# Side-chain swaps in a nanobody against a TfoX N-terminal domain protein

The nanobody covers a surface of aromatic and methionine side chains, exposed backbone and basic loop residues on a TfoX N-terminal domain-containing protein from Myxococcia.

Target: MERPSPETVAYYESALPDDPRSKPGQMFGHPCAYVNGNMFFGTFAQTVVARVGTERADELAAQDLRVFVPMSGRVWKEYVQVDRDEVPVERLRVLALEALEHTASLPPKAKKKAATKKAATKKAATKKAATKR

Starting nanobody: DVQLVESGGGLVQPGGSLRLSCAASGDLSGVLGMGWYRQAPGKQRELVATIFSNGSTDYADSVKGRFTISRDNAKNTVYLQMNSLRPEDTAVYYCNADFDPESDRENQYWGQGTLVTVSS

This is the structural model for those sequences.
């Protein structure tokens, strides 16, 4: 999976909401943003993805965006995928705000401590918060 | 839940080799991939290698040709074979697993880290 180009990262960053709930992160080296521990907006190769919810994602995909199918072929049904050369940054900003609001309404993910050094003898901190749906 | 336990770190001379292991336990349904990150003193944590659920792999440019990530599904274990080690490979190496963000699971799980020191 290729890394996002500087142009793709700039496109993504120009649309990040100026909102204190938005927290930066990464997923396999791809910049993304979280609200309450849930990813709402991010990069994937040379595209940008936004979590708008299943119904809204279907509506947008029926119009002019695409459902998001990552490398495994599984559809992430709440997400749409955006091509930089087809969607102007102004529209991406609106989409990012919509994604933030949708995703902020979801239940928060439980905090999991990353196992840190010094705890080499103790890594039991990984506990369920994540369960199968 | 999911737990990741790294092993195999140690002290090695430049040009040497080490094999790291990351044993995963718990329910791995929905896993997108597993990988290795490293953090050297005074630096940010950086992605080293990833093996995705479909078997494809990705590597940081700095380790291509020297490091190989592999997986044994029967043991739920991911390996990082590190050859031609250099002093700049000195770091704490962390195993990571990323999960489908639409699941109820945490987005990511991390191991405790294993120290690799490459020193003449």
């Amino acid at each position: 999976m290729e890394r996002p180009s500087p142009e793709t990262v700039a496109y993504y960053e120009s649309a990040l909401p100026d909102d204190p709930r938005s927290k930066p992160g990464q997923m396999f080296g791809h910049p993304c943003a979280y609200v309450n521990g849930n990813m709402f907006f991010g990069t994937f190769a040379q595209t940008v993805v936004a979590r708008v919810g299943t119904e809204r994602a279907d509506e947008l995909a029926a119009q002019d965006l695409r459902v998001f199918v990552p490398m495994s072929g599984r559809v992430w049904k709440e997400y749409v995928q955006v091509d930089r050369d087809e969607v102007p940054v102004e529209r991406l900003r609106v989409l990012a705000l919509e994604a933030l609001e949708h995703t902020a309404s979801l239940p928060p993910k439980a905090k999991k401590k990353a196992a840190t050094k010094k705890a080499a003898t103790k890594k039991a901190a990984t506990k369920k918060a994540a369960t199968k749906r | 839940d999911v737990q990741l336990v790294e092993s195999g770190g140690g002290l090695v001379q430049p040009g040497g080799s080490l094999r790291l292991s990351c044993a995963a336990s718990g329910d791995l349904s929905g896993v997108l991939g597993m990988g290795w990150y490293r953090q050297a003193p005074g630096k940010q944590r950086e992605l080293v290698a990833t093996i995705f659920s479909n078997g494809s792999t990705d590597y940081a440019d700095s380790v291509k040709g020297r490091f190989t990530i592999s997986r044994d599904n029967a043991k739920n274990t991911v390996y990082l074979q590190m050859n031609s080690l250099r002093p700049e490979d000195t770091a704490v190496y962390y195993c990571n697993a990323d999960f489908d963000p639409e699941s109820d699971r945490e987005n990511q799980y991390w191991g405790q880290g294993t120290l690799v020191t490459v020193s003449s």

Numbering is sequential along each chain, not by antibody convention. Each variant is compared with the baseline, the best design so far. All structures and binding outcomes are predictions, untested by experiment.

## S to N at position 53, D to Y at 58, Y to F at 109

In CDR2, D58 forms a salt bridge with target R3, while binder S53 and Y109 graze the target. The variant is a far poorer predicted binder. It cannot be placed reliably, possibly because the charge pair is lost.

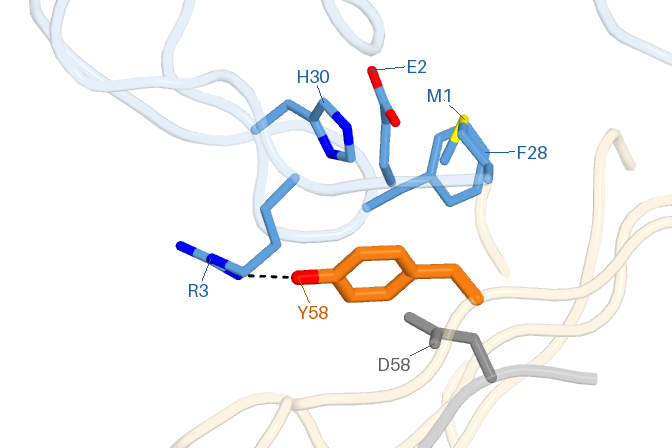
D to Y at position 58 near target R3 and H30, with old side chain gray, new orange and target blue. Each close-up shows one of several predicted models, with close polar atoms joined by dashes; only those that persist from model to model count as bonds in the text.

## T to Y at position 57, D to E at 98

Binder T57 has no lasting contact, and D98 in CDR3 rests against target F28. The swaps are expected to help and enter the baseline. In a shifted pose, Y57 brushes target M1, while E98 meets target M27 and F28 and hydrogen-bonds to the latter's backbone. Glutamate's extra reach may contribute.

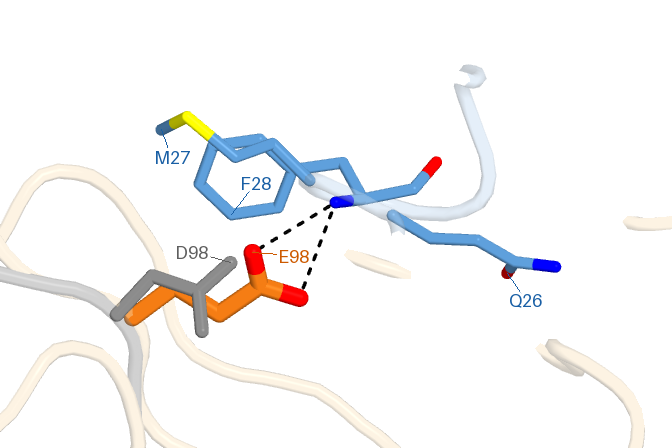
D to E at position 98 beside target M27 and F28.

## D to P at position 100, S to Y at 103

In CDR3, D100 lies against target W76, and the S103 backbone bonds to target K109. The pair is predicted to be severely damaging. No dependable pose emerges, perhaps because proline constrains the loop.

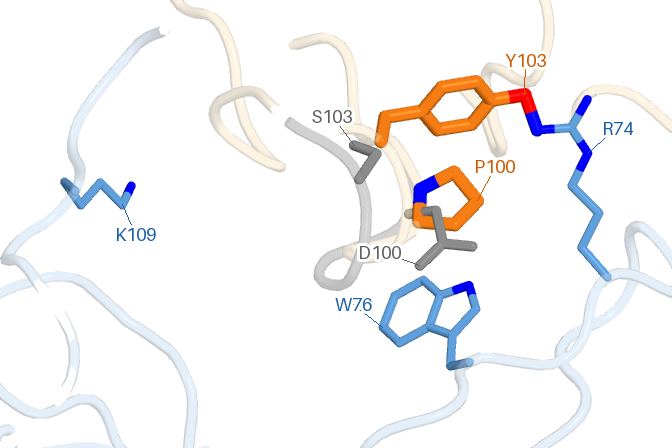
D to P at position 100 and S to Y at 103 near target W76 and K109.

## S to G at position 53, P to Q at 101

Binder S53 skims target S72; P101 nestles against target M39, W76 and Y79. These swaps are expected to hurt greatly. Placement becomes uncertain, plausibly because flexible, polar glutamine suits this hydrophobic patch less than proline's ring.

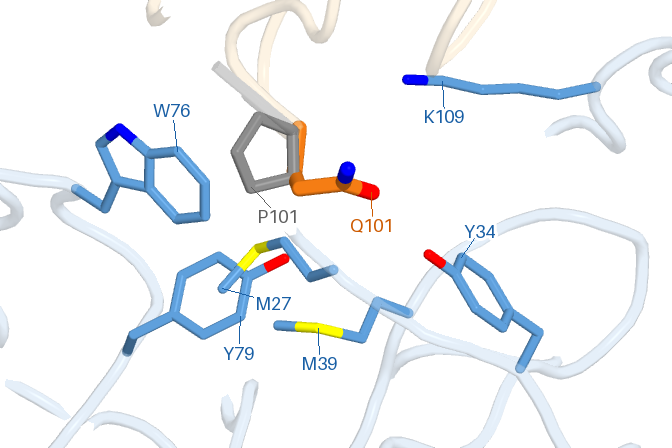
P to Q at position 101 near target M39, W76 and Y79.

## E to D at position 102, N to Y at 107

Binder E102 hydrogen-bonds to the backbone of target K77 and E78, and N107 bonds to target G37 and K109. The result is a poorer predicted binder. D102 trades its bonds for a salt bridge with target R51, suggesting insufficient reach. Y107 keeps the G37 bond but only leans on K109.

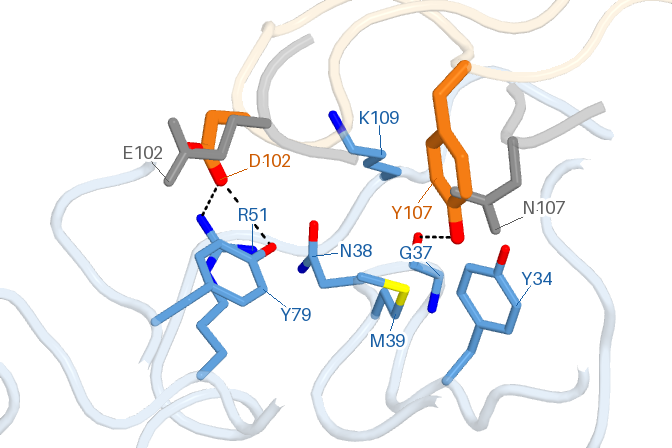
E to D at position 102 and N to Y at 107 near target R51 and K109.

## N to F at position 54, E to D at 102, S to D at 103

Binder N54 bonds to the backbone of target M71, E102 to target K77 and E78, and S103 to target K109. Predicted binding suffers greatly. Without a trustworthy pose the cause is unclear, though position 102 is again shortened.

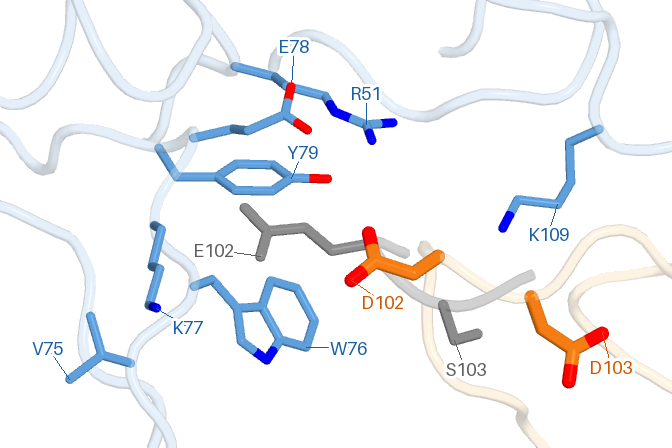
E to D at position 102 and S to D at 103 near target E78 and K109.

## L to I at position 32, D to S at 100, E to D at 106

In CDR1, L32 contacts target F28 and W76. Binder D100 also meets W76, while E106 grazes target A110 and K112. The combination is predicted to be highly damaging. No convincing complex results; even modest shape changes may disturb the aromatic packing.

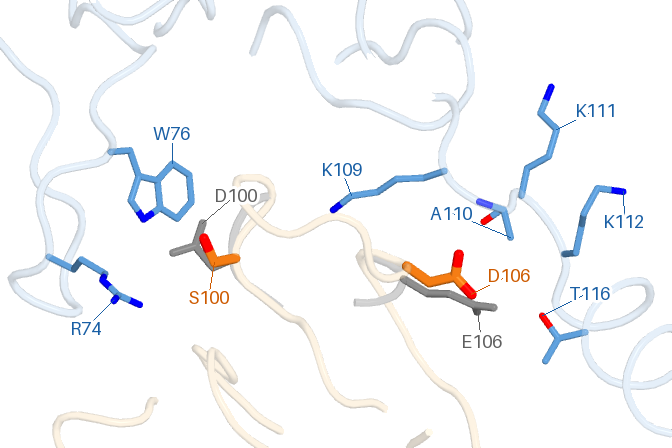
E to D at position 106 and D to S at 100, overlaid on the baseline pose near target W76 and K112.

## D to P at position 100, N to T at 107

Binder D100 touches target W76, and N107 engages target Y34, G37 and K109. This is a much poorer predicted binder. Its placement is unresolved; proline may distort CDR3, and threonine may miss asparagine's partners.

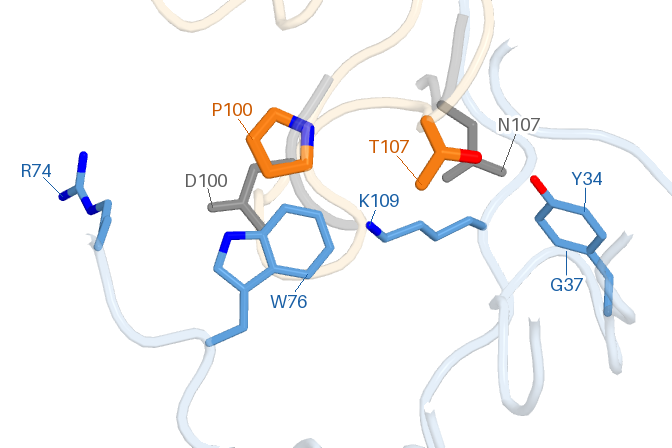
D to P at position 100 and N to T at 107 near target W76 and G37.

## F to D at position 52, P to V at 101, E to Y at 106

In CDR2, F52 covers target M1, F28 and M71. Binder P101 occupies the hydrophobic patch, and E106 is peripheral. Together the swaps are expected to hurt badly. No reliable contacts remain to apportion blame.

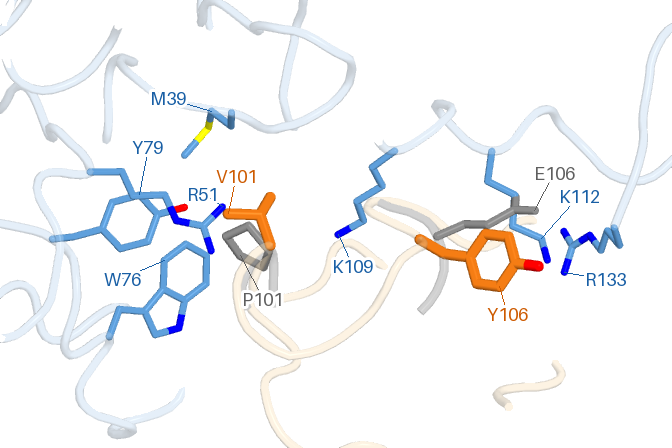
P to V at position 101 and E to Y at 106 near target Y79 and K112.

## Y to T at position 57, E to N at 98, R to L at 105

Binder Y57 brushes target M1, E98 bonds to target F28, and the R105 backbone bonds to target K109. The set is predicted to be damaging. L105 keeps its bond, whereas T57 loses contact and N98 retains only packing. The missing F28 bond is a plausible cause.

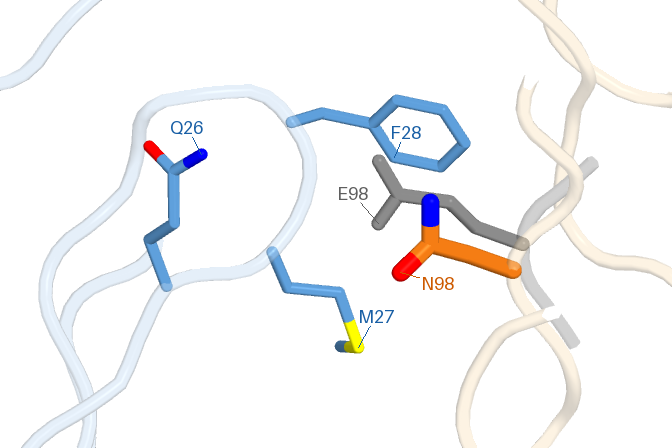
E to N at position 98 beside target M27 and F28.

## R to S at position 105, E to P at 106

Binder R105 bonds to target K109, and E106 skims target A110 and K112. The swaps are predicted to be tolerated, without gain, so the baseline stands. S105 preserves the bond, presumably because it uses backbone atoms. As the pose shifts, P106 meets target K113, but binder Q108 releases target Q26.

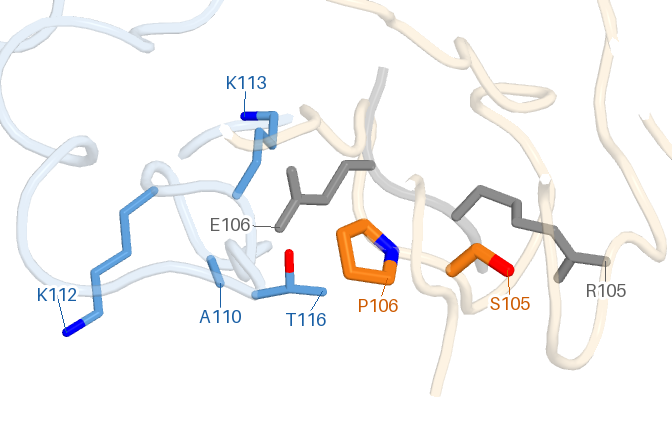
R to S at position 105 and E to P at 106 near target K112 and K113.

## E to D at position 98, S to Y at 103, N to D at 107

Binder E98 bonds to target F28, S103 to target K109, and N107 to target G37 and K109. These swaps are expected to hurt. In a shifted pose, D98 and Y103 keep their predecessors' contacts. D107 forms a salt bridge with K109 but leaves target Y34 and G37, probably a poor trade.

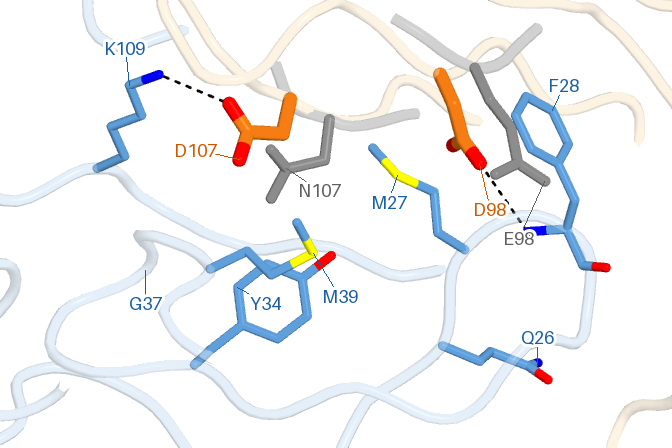
E to D at position 98 and N to D at 107 near target F28 and K109.

## D to P at position 100, E to R at 102

Both binder residues touch target W76, and E102 sits near the like-charged target E78. Predicted binding is far poorer. Although arginine could complement E78, no credible pose appears. Proline at 100 is again suspect, though never tested alone.

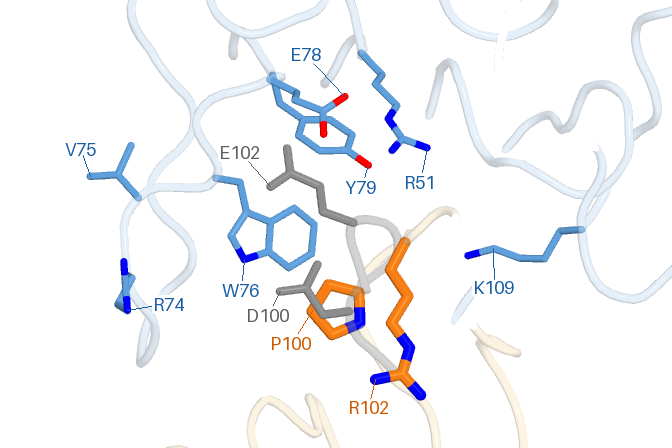
D to P at position 100 and E to R at 102 near target W76 and E78.

## G to S at position 30, N to D at 54

In CDR1, G30 lacks a steady partner; binder N54 touches target M71 and bonds to its backbone. The variant is a better predicted binder and becomes the baseline. D54 keeps only the packing, but the pose shifts: target R74 now grazes binder S30, bonds to the V31 backbone and meets L32. This added CDR1 engagement may explain the gain.

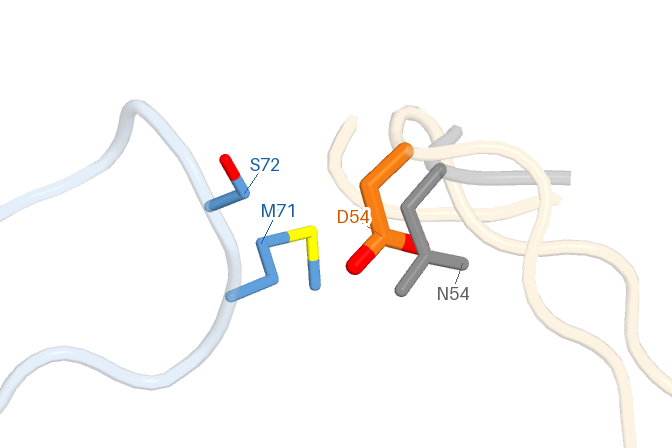
N to D at position 54 beside target M71 and S72.

## S to M at position 53, E to M at 102

Binder S53 now hydrogen-bonds to target R74, and E102 still holds the target backbone. The methionines are expected to hurt. M53 disengages, M102 retains only packing, and binder D100 loses a bond to target W76. Hydrophobic bulk apparently cannot replace these hydrogen bonds.

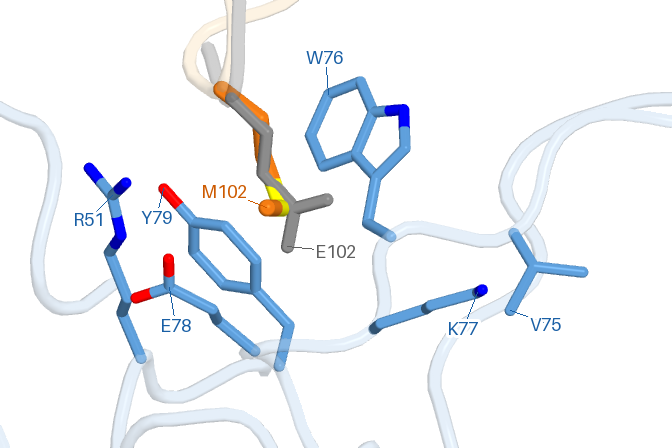
E to M at position 102 near target W76, E78 and Y79.

## F to D at position 52, S to G at 56, F to L at 99

Binder F52 rests on target M1 and F28, S56 has no stable contact, and F99 brushes target M27. The swaps are predicted to be advantageous and are kept. L99 disengages, while D52 and the G56 backbone bond to the M1 backbone, and binder D54 gains bonds to target S72. Smaller residues may let CDR2 settle closer, so aspartate at 52 is acceptable in this context.

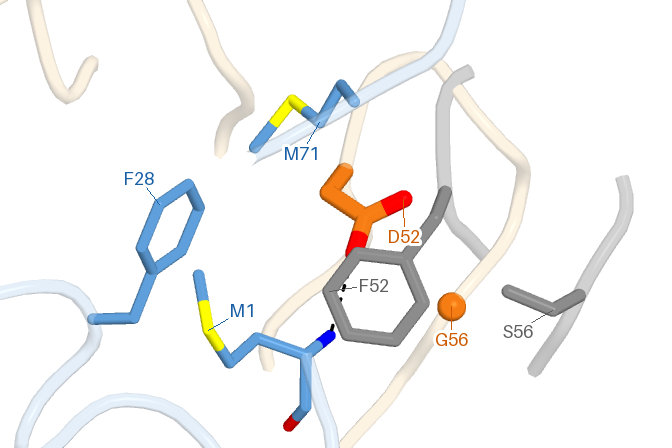
F to D at position 52 and S to G at 56 near target M1, F28 and M71.

## The combined swaps

This last variant is the best overall and a far better predicted binder than the start. It carries S30, D52, D54, G56, Y57, E98 and L99.

Final nanobody: DVQLVESGGGLVQPGGSLRLSCAASGDLSSVLGMGWYRQAPGKQRELVATIDSDGGYDYADSVKGRFTISRDNAKNTVYLQMNSLRPEDTAVYYCNAELDPESDRENQYWGQGTLVTVSS

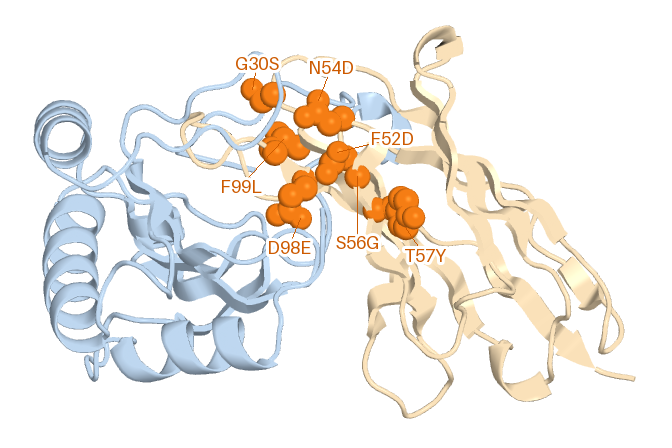
The final complex, with target pale blue, binder pale orange and changed side chains as orange spheres.

The predictions favor nonpolar packing surrounded by hydrogen bonds to the target backbone. Binder L32 covers target F28 and W76, while compact P101 meets target M39, W76 and Y79. In CDR3, the preferred polar residues are glutamate at 98 and 102, aspartate at 100 and asparagine at 107. In CDR2, they are aspartate at 52 and 54, alongside glycine at 56, with D58 pairing with target R3. Binder position 105 bonds through its backbone and appears more permissive.

The predictions disfavor proline at 100, replacing P101, and trading the hydrogen bonds at 102 or 107 for bulk or a salt bridge. Because every variant combines swaps, these individual preferences remain inferences.